# Nanobody mutations against an S4 domain protein

A tyrosine sits with two phenylalanines in an otherwise largely polar, glutamate-rich site on the target, an RNA-binding S4 domain-containing protein from Gammaproteobacteria. None of these binders has been made or assayed; their structures and binding effects are predictions.

Target sequence: MAESVRLDRWLWAARFFKTRRLAVDAIKGGKVDVDGVRAKPARAVRAGNRLLIRKGPQTFEVDVEGLAEQRGPAPQAEALYTETDASVRA

Starting nanobody (VHH): EVQLVESGGGLVQPGGSLRLSCAASDYTLRDYNVGWYRQAPGKGREFVAAIVIDDITTYADSVKGRFTISRDNSKNTVYLQMNSLRAEDTAVYYCAARRGGLGSRRYWGQGTQVTVSS

Computed backbone of the complex, before any changes:
């Protein structure tokens, strides 16, 4: 699929942040890298991208496996990504 | 510890079909997010499809419309139905299972070879 989703919307849909505004604030605060690069809220996210997400004291590394523009229940959000083995070990 | 066994691989002609199985003993896969990944020679491992709690599914763009992931909880097995196979689908296919949420370890099977060749 050639489609993509804005980073801020994807993070909200994947339930990393409760609101899209919180996702935007985190991205602007330098808390989110896409493929090793600090990203902007409008950064296009595609399947295969690797995200580093700093949320409070925790840092998560995930691979994007699905895209959504809307926030659904937790199982739908979990279908969008898989945490890397390295991230789980940390 | 979850042990996963893939089966159903083999040699098939282009346009053919195969069904892969991922089974676990001792553990209930219905409580796990289960995914299929594949790795062709000289390439990195790539995502193919996943099925999560409530049977929500996700597919890589390259396989949408051709592959279907499903779960049979009575047999504790996840399937990948692969139709309209192409040479580029040739790879070792792995299943992996993890619990939902962050911080959960993925458990990998040993892989099953799929070869699409005329």
């Amino acid at each position: 699929m050639a489609e993509s989703v804005r980073l801020d919307r994807w993070l909200w849909a994947a339930r990393f942040f409760k609101t899209r505004r919180l996702a935007v604030d985190a991205i602007k605060g330098g808390k989110v890298d896409v493929d090793g690069v600090r990203a902007k809220p409008a950064r296009a996210v595609r399947a295969g991208n690797r995200l580093l997400i700093r949320k409070g004291p925790q840092t998560f590394e995930v691979d994007v496996e699905g895209l959504a523009e809307q926030r659904g229940p937790a199982p739908q959000a979990e279908a969008l990504y898989t945490e890397t083995d390295a991230s789980v070990r940390a | 510890e979850v042990q996963l066994v893939e089966s159903g691989g083999g040699l098939v002609q282009p346009g053919g079909s195969l069904r892969l199985s991922c089974a676990a003993s001792d553990y209930t896969l219905r409580d796990y997010n289960v995914g299929w990944y594949r790795q062709a020679p000289g390439k990195g491992r790539e995502f193919v499809a996943a099925i999560v709690i409530d049977d929500i599914t996700t597919y890589a763009d390259s396989v949408k419309g051709r592959f279907t992931i499903s779960r049979d909880n009575s047999k504790n097995t996840v399937y990948l139905q692969m139709n309209s196979l192409r040479a580029e689908d040739t790879a070792v296919y792995y299943c992996a299972a993890r619990r939902g949420g962050l911080g959960s370890r993925r458990y990998w099977g040993q892989g099953t070879q799929v070869t699409v060749s005329s």

Numbering is sequential along each chain and follows no antibody scheme. Mutations are always in the binder, and each mutant is built on and compared with the running best.

## I56T/G101R/L102I/S104D

In CDR2, I56 rests on target P75 and Q76. In CDR3, the G101 backbone hydrogen-bonds to target E78, L102 lies against F16, F60, Y81 and E83, and S104 grazes E83 and V88. The mutant is predicted to bind far worse. No reliable complex emerges, so the cause is unresolved.

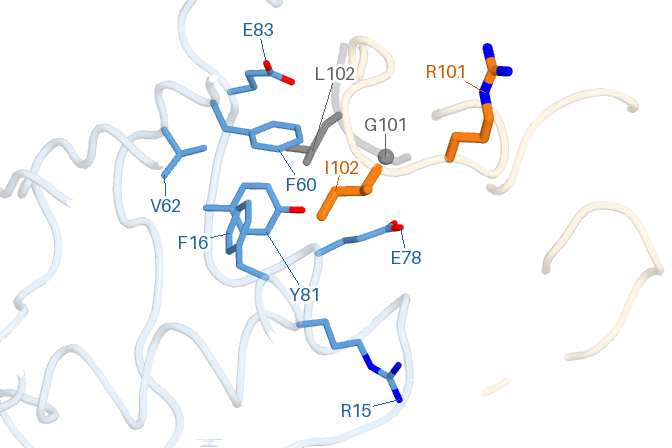
L102I and G101R near target F16, F60 and E78, with old side chains gray, new ones orange and target residues blue. The close-ups each come from a single predicted structure, whose polar contacts are dashed; the description keeps to bonds found in a majority of the models.

## V52W/G100N/G101S/L102V

V52 in CDR2 contacts target P75 and A79. G100 skims target E78, G101 bonds to it, and L102 meets the aromatic cluster. Predicted binding is far worse, with no dependable pose. Replacing two glycines may restrict the shape of CDR3.

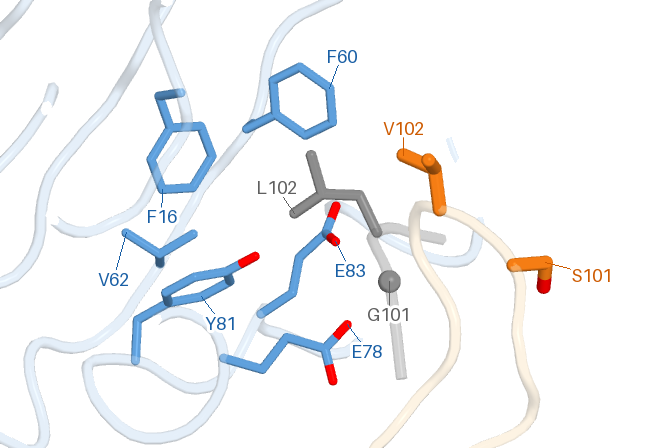
L102V and G101S beside target F16, F60, E78 and Y81.

## L102K/S104N

L102 covers the target's aromatic rings, while S104 makes little contact. This pair is predicted to bind much worse and cannot be placed confidently. Burying lysine's charge among those rings is a plausible cost.

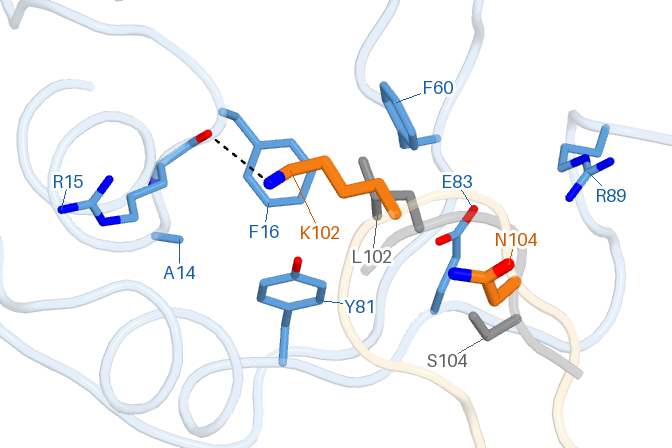
L102K and S104N with target F16, F60, Y81 and E83.

## G101K/R106Y

G101 bonds to target E78, and R106 in CDR3 leans on target T82 and pairs with D85. Binding is predicted to be far worse. The geometry is uncertain, but neutral tyrosine cannot preserve a salt bridge.

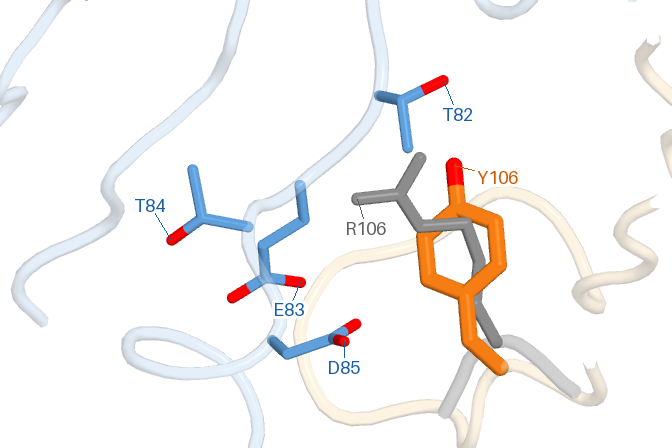
R106Y, overlaid on the earlier pose, near target T82 and D85.

## T58N/G103R

T58 in CDR2 hydrogen-bonds to the backbone of target A79, and the backbone of G103 in CDR3 bonds to target E83. The mutant is predicted to bind far better and becomes the running best.

Both bonds survive, and N58 adds packing against target E65 and G66. R103 lies against target F60 and E83, forms a salt bridge with E83, and bonds to the backbones of T59 and S87. Arginine's long stem and charged tip probably suit this mixed surface, although neither mutation is tried alone.

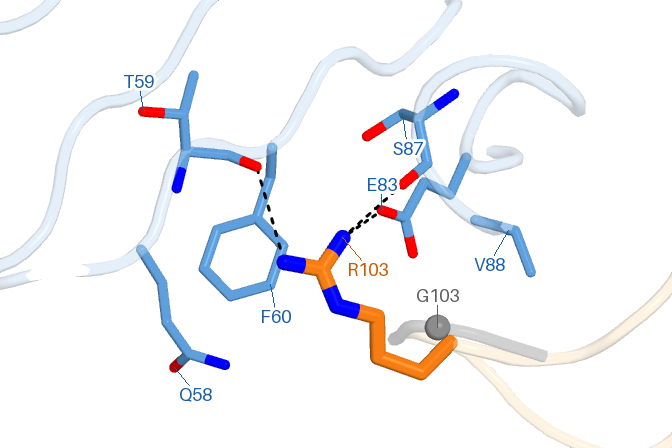
G103R among target T59, F60, E83 and S87.

## N58F/G101H/R103Y/S104G

N58 and R103 hold the contacts just described, while G101 and S104 only brush the target. The prediction is for far worse binding, without a trustworthy pose. The aromatic replacements probably sacrifice the bond to target A79 and the charge pairing with E83.

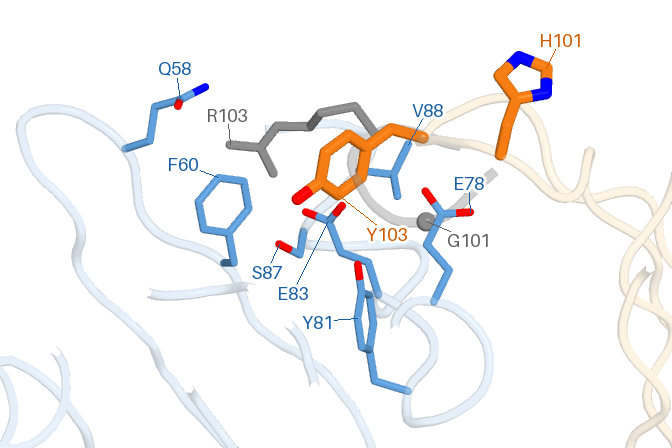
R103Y and G101H, overlaid on the earlier pose, near target F60, E78 and E83.

## V52H/D54K/Y59F/G100S

V52 touches target A79, G100 grazes E78, and CDR2 residues D54 and Y59 have no lasting contact. Predicted to bind better, this mutant takes over as the running best.

H52 spans target P75, E78 and A79, K54 reaches P75, and both H52 and S100 hydrogen-bond to E78. Binder I56 gains packing on the same helix, while R98 loses its bond to target E78 and R103 its packing on E83. Fuller coverage of the helix may outweigh those losses.

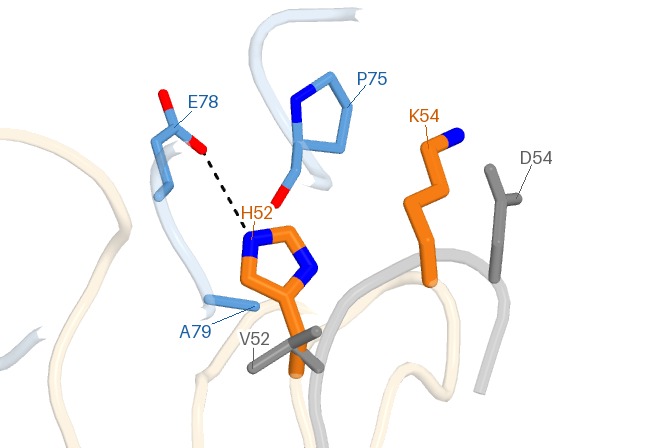
V52H and D54K beside target P75, E78 and A79.

## I56E/S104M

I56 lies across target P75, Q76 and A79, and S104 skims V88. The mutant is predicted to bind far worse. E56 merely grazes the helix and M104 stays peripheral, suggesting that lost nonpolar packing is the main cost.

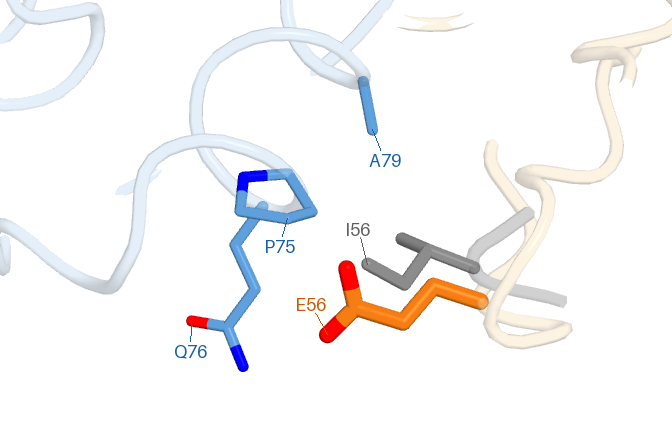
I56E with target P75, Q76 and A79.

## R98F/R103G

R98 in CDR3 hydrogen-bonds to target T82 and the Y81 backbone, while R103 engages F60, E83 and S87. Without these arginines, predicted binding is much worse. F98 keeps only packing on T82, and G103 only the backbone bond to E83. The missing polar contacts probably matter, as neither replacement has a side-chain donor.

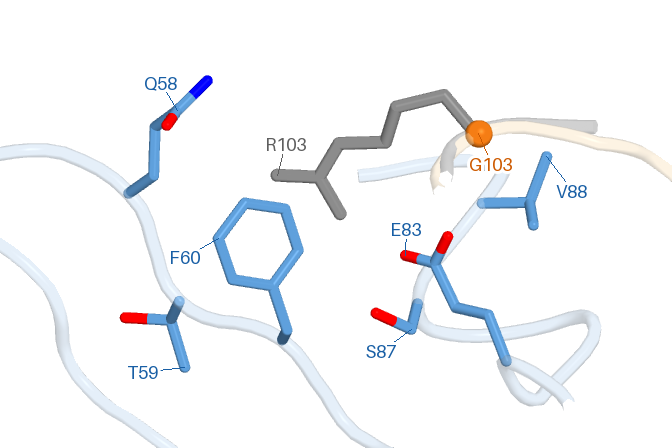
R103G near target F60, E83 and S87.

## N58H/L102A

N58 contacts target E65, G66 and A79, and L102 occupies the aromatic patch. This mutant is predicted to bind far worse. H58 retains asparagine's contacts, but A102 loses the patch and neighboring CDR3 bonds rearrange. Alanine seems too short to anchor the loop.

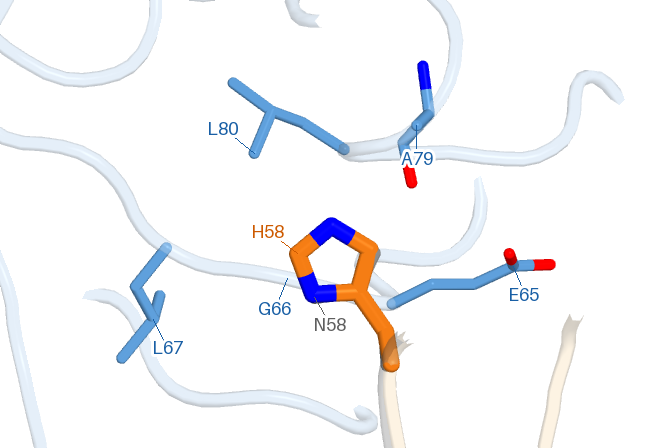
N58H beside target E65, G66 and A79.

## F59Y/R103P

F59 brushes target E65, while R103 links F60, E83 and S87. Far worse binding is predicted. Y59 remains marginal, and P103 rests only on target V88. Proline lacks both the charge and the backbone NH for engaging E83, a likely explanation.

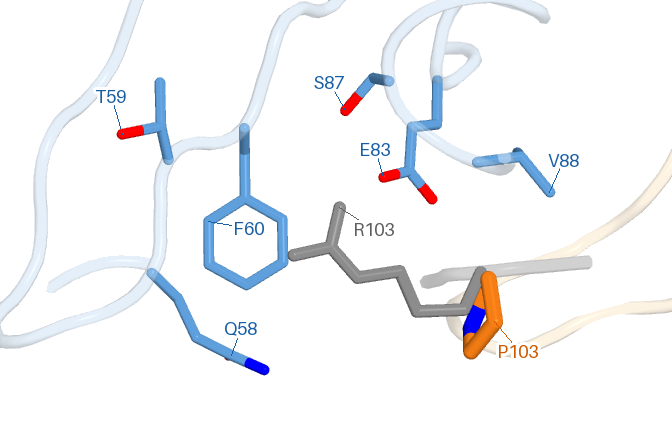
R103P with target F60, E83 and V88.

## L102E/R103N/R105H/R106N

L102 meets the aromatic cluster, R103 and R106 pair with target E83 and D85, and R105 skims V88. The mutant is predicted to bind much worse and has no reliable pose. Removing three arginines and adding a glutamate probably leaves CDR3 poorly matched to this acidic surface.

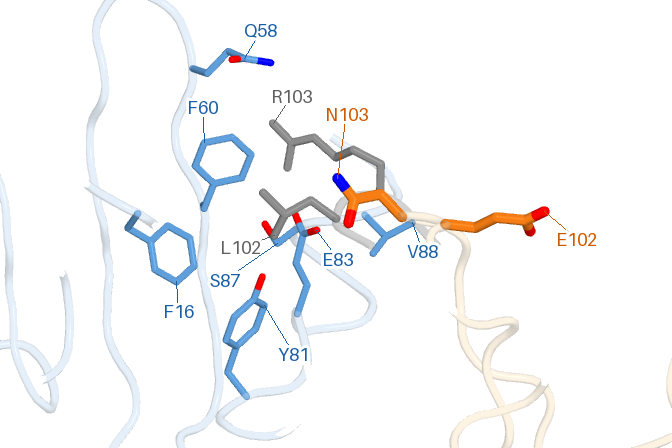
R103N and L102E, overlaid on the earlier pose, near target F16, F60 and E83.

## G101I/R106V

G101 lightly touches target E78, and R106 contacts T82 and forms a salt bridge with D85. Modelled binding is far worse, and the placement is uncertain. Valine cannot pair with D85, and isoleucine may crowd the loop.

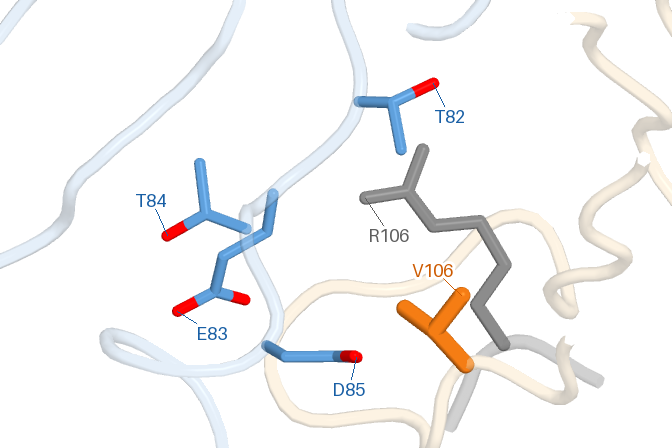
R106V beside target T82 and D85.

## K54V/R103H

K54 rests on target P75, and R103 reaches F60, E83 and S87. The pair is predicted to bind far worse. V54 still meets P75, and H103 keeps F60 packing and hydrogen bonds to E83. The salt bridge and S87 bonds disappear, probably because histidine is shorter and mostly neutral.

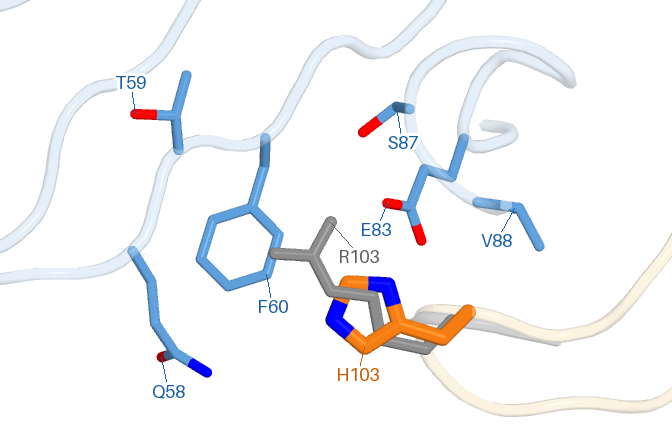
R103H among target F60, E83 and S87.

## H52K/R105K

H52 sits on the target helix and bonds to E78, while R105 grazes V88. Binding is predicted to be much worse. K52 keeps target A79 but turns toward E65, Y81 and T82, and K105 stays peripheral. Binder R98 loses its Y81 bond and T82 packing, so lysine's new contacts may displace more useful ones.

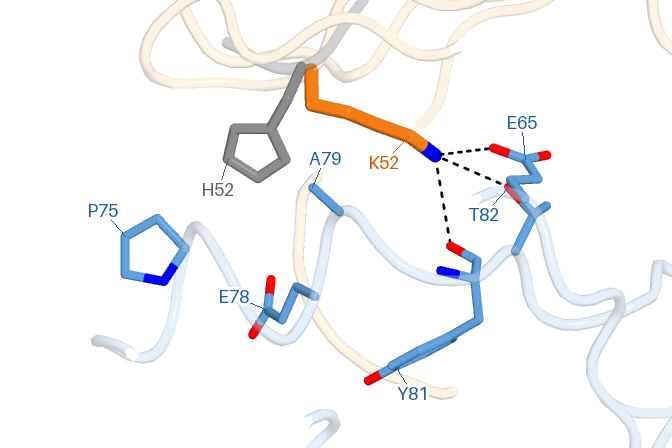
H52K with target E65, E78, Y81 and T82.

## I53S/F59H

In CDR2, I53 has no persistent target contact and F59 only skims target E65. The mutant is predicted to bind better and becomes the running best. Neither new residue contacts the target steadily, so the contacts do not explain the gain.

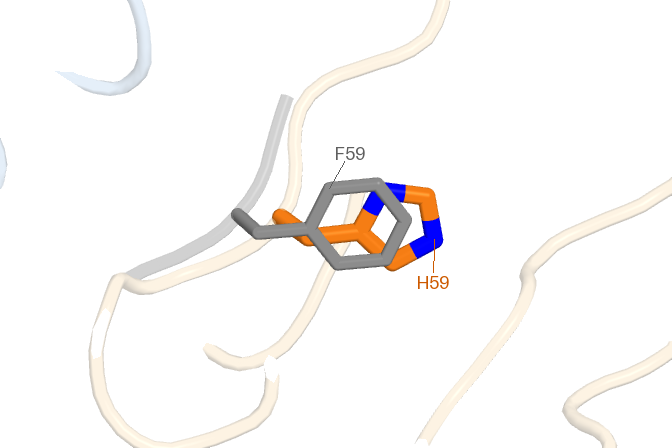
F59H, with no target residue close enough to draw.

## N58L/L102Y

N58 bonds to the backbone of target A79, and L102 nestles against the aromatic rings. Predicted binding is far worse. L58 packs but cannot make that bond, Y102 leaves the patch, and binder H52 and I56 lose contact with A79. Tyrosine may be too bulky for leucine's place.

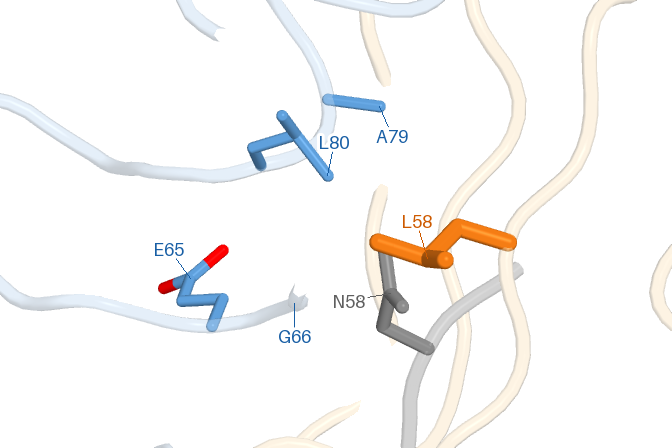
N58L near target E65, G66 and A79.

## R98S/S100R

R98 bonds to target Y81 and T82, and S100 to E78. The swapped version is predicted to bind far worse. Neither new residue holds a steady contact. Net charge is unchanged, which suggests that the placement of each donor matters.

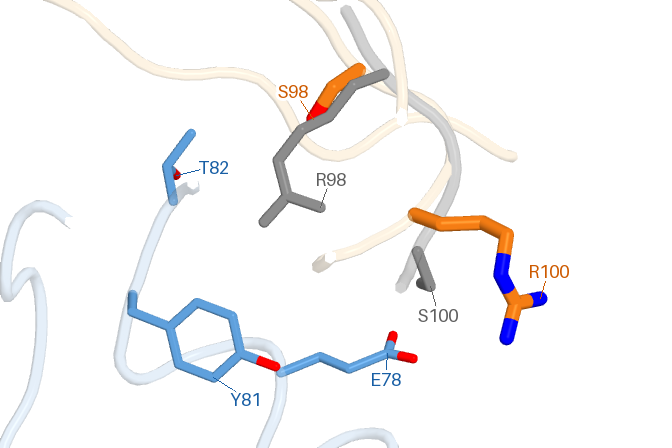
R98S and S100R beside target E78, Y81 and T82.

## T58N/G103R with V52H/D54K/G100S and I53S/Y59H

The overall best carries V52H/I53S/D54K/T58N/Y59H/G100S/G103R, with position 59 passing through phenylalanine. It is predicted to bind far better than the start, and its interface is modelled with confidence.

Final sequence: EVQLVESGGGLVQPGGSLRLSCAASDYTLRDYNVGWYRQAPGKGREFVAAIHSKDITNHADSVKGRFTISRDNSKNTVYLQMNSLRAEDTAVYYCAARRSGLRSRRYWGQGTQVTVSS

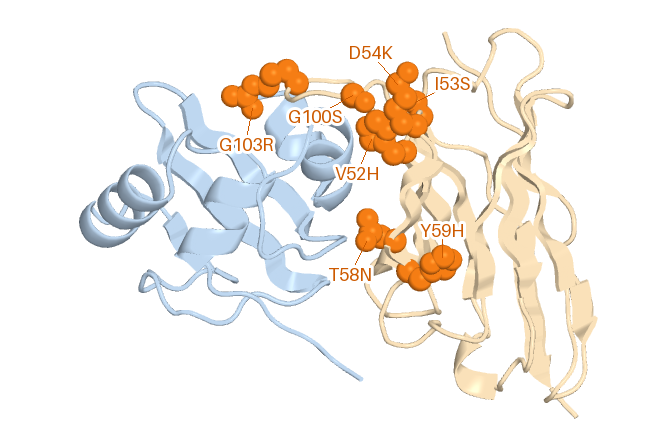
The final complex, with the target pale blue, the binder pale orange and side chains that differ from the start as orange spheres.

## What the target wants

The predictions favor a CDR3 with leucine at 102 against target F16, F60 and Y81, surrounded by well-placed arginines. Binder R98 bonds to target Y81 and T82, R103 pairs with E83, and R106 pairs with D85.

Along the target helix from P75 to A79, they favor packing from binder H52, K54 and I56, with hydrogen bonds from H52, N58 and S100. Framework Y37 and F47 meet target E65, and W108 bonds to D85.

Mutants that replace L102 or G101, remove those arginines, or put glutamate at 56 or lysine at 52 are all predicted to bind far worse. Such changes are best avoided, although every mutant combines mutations and each individual preference remains an inference.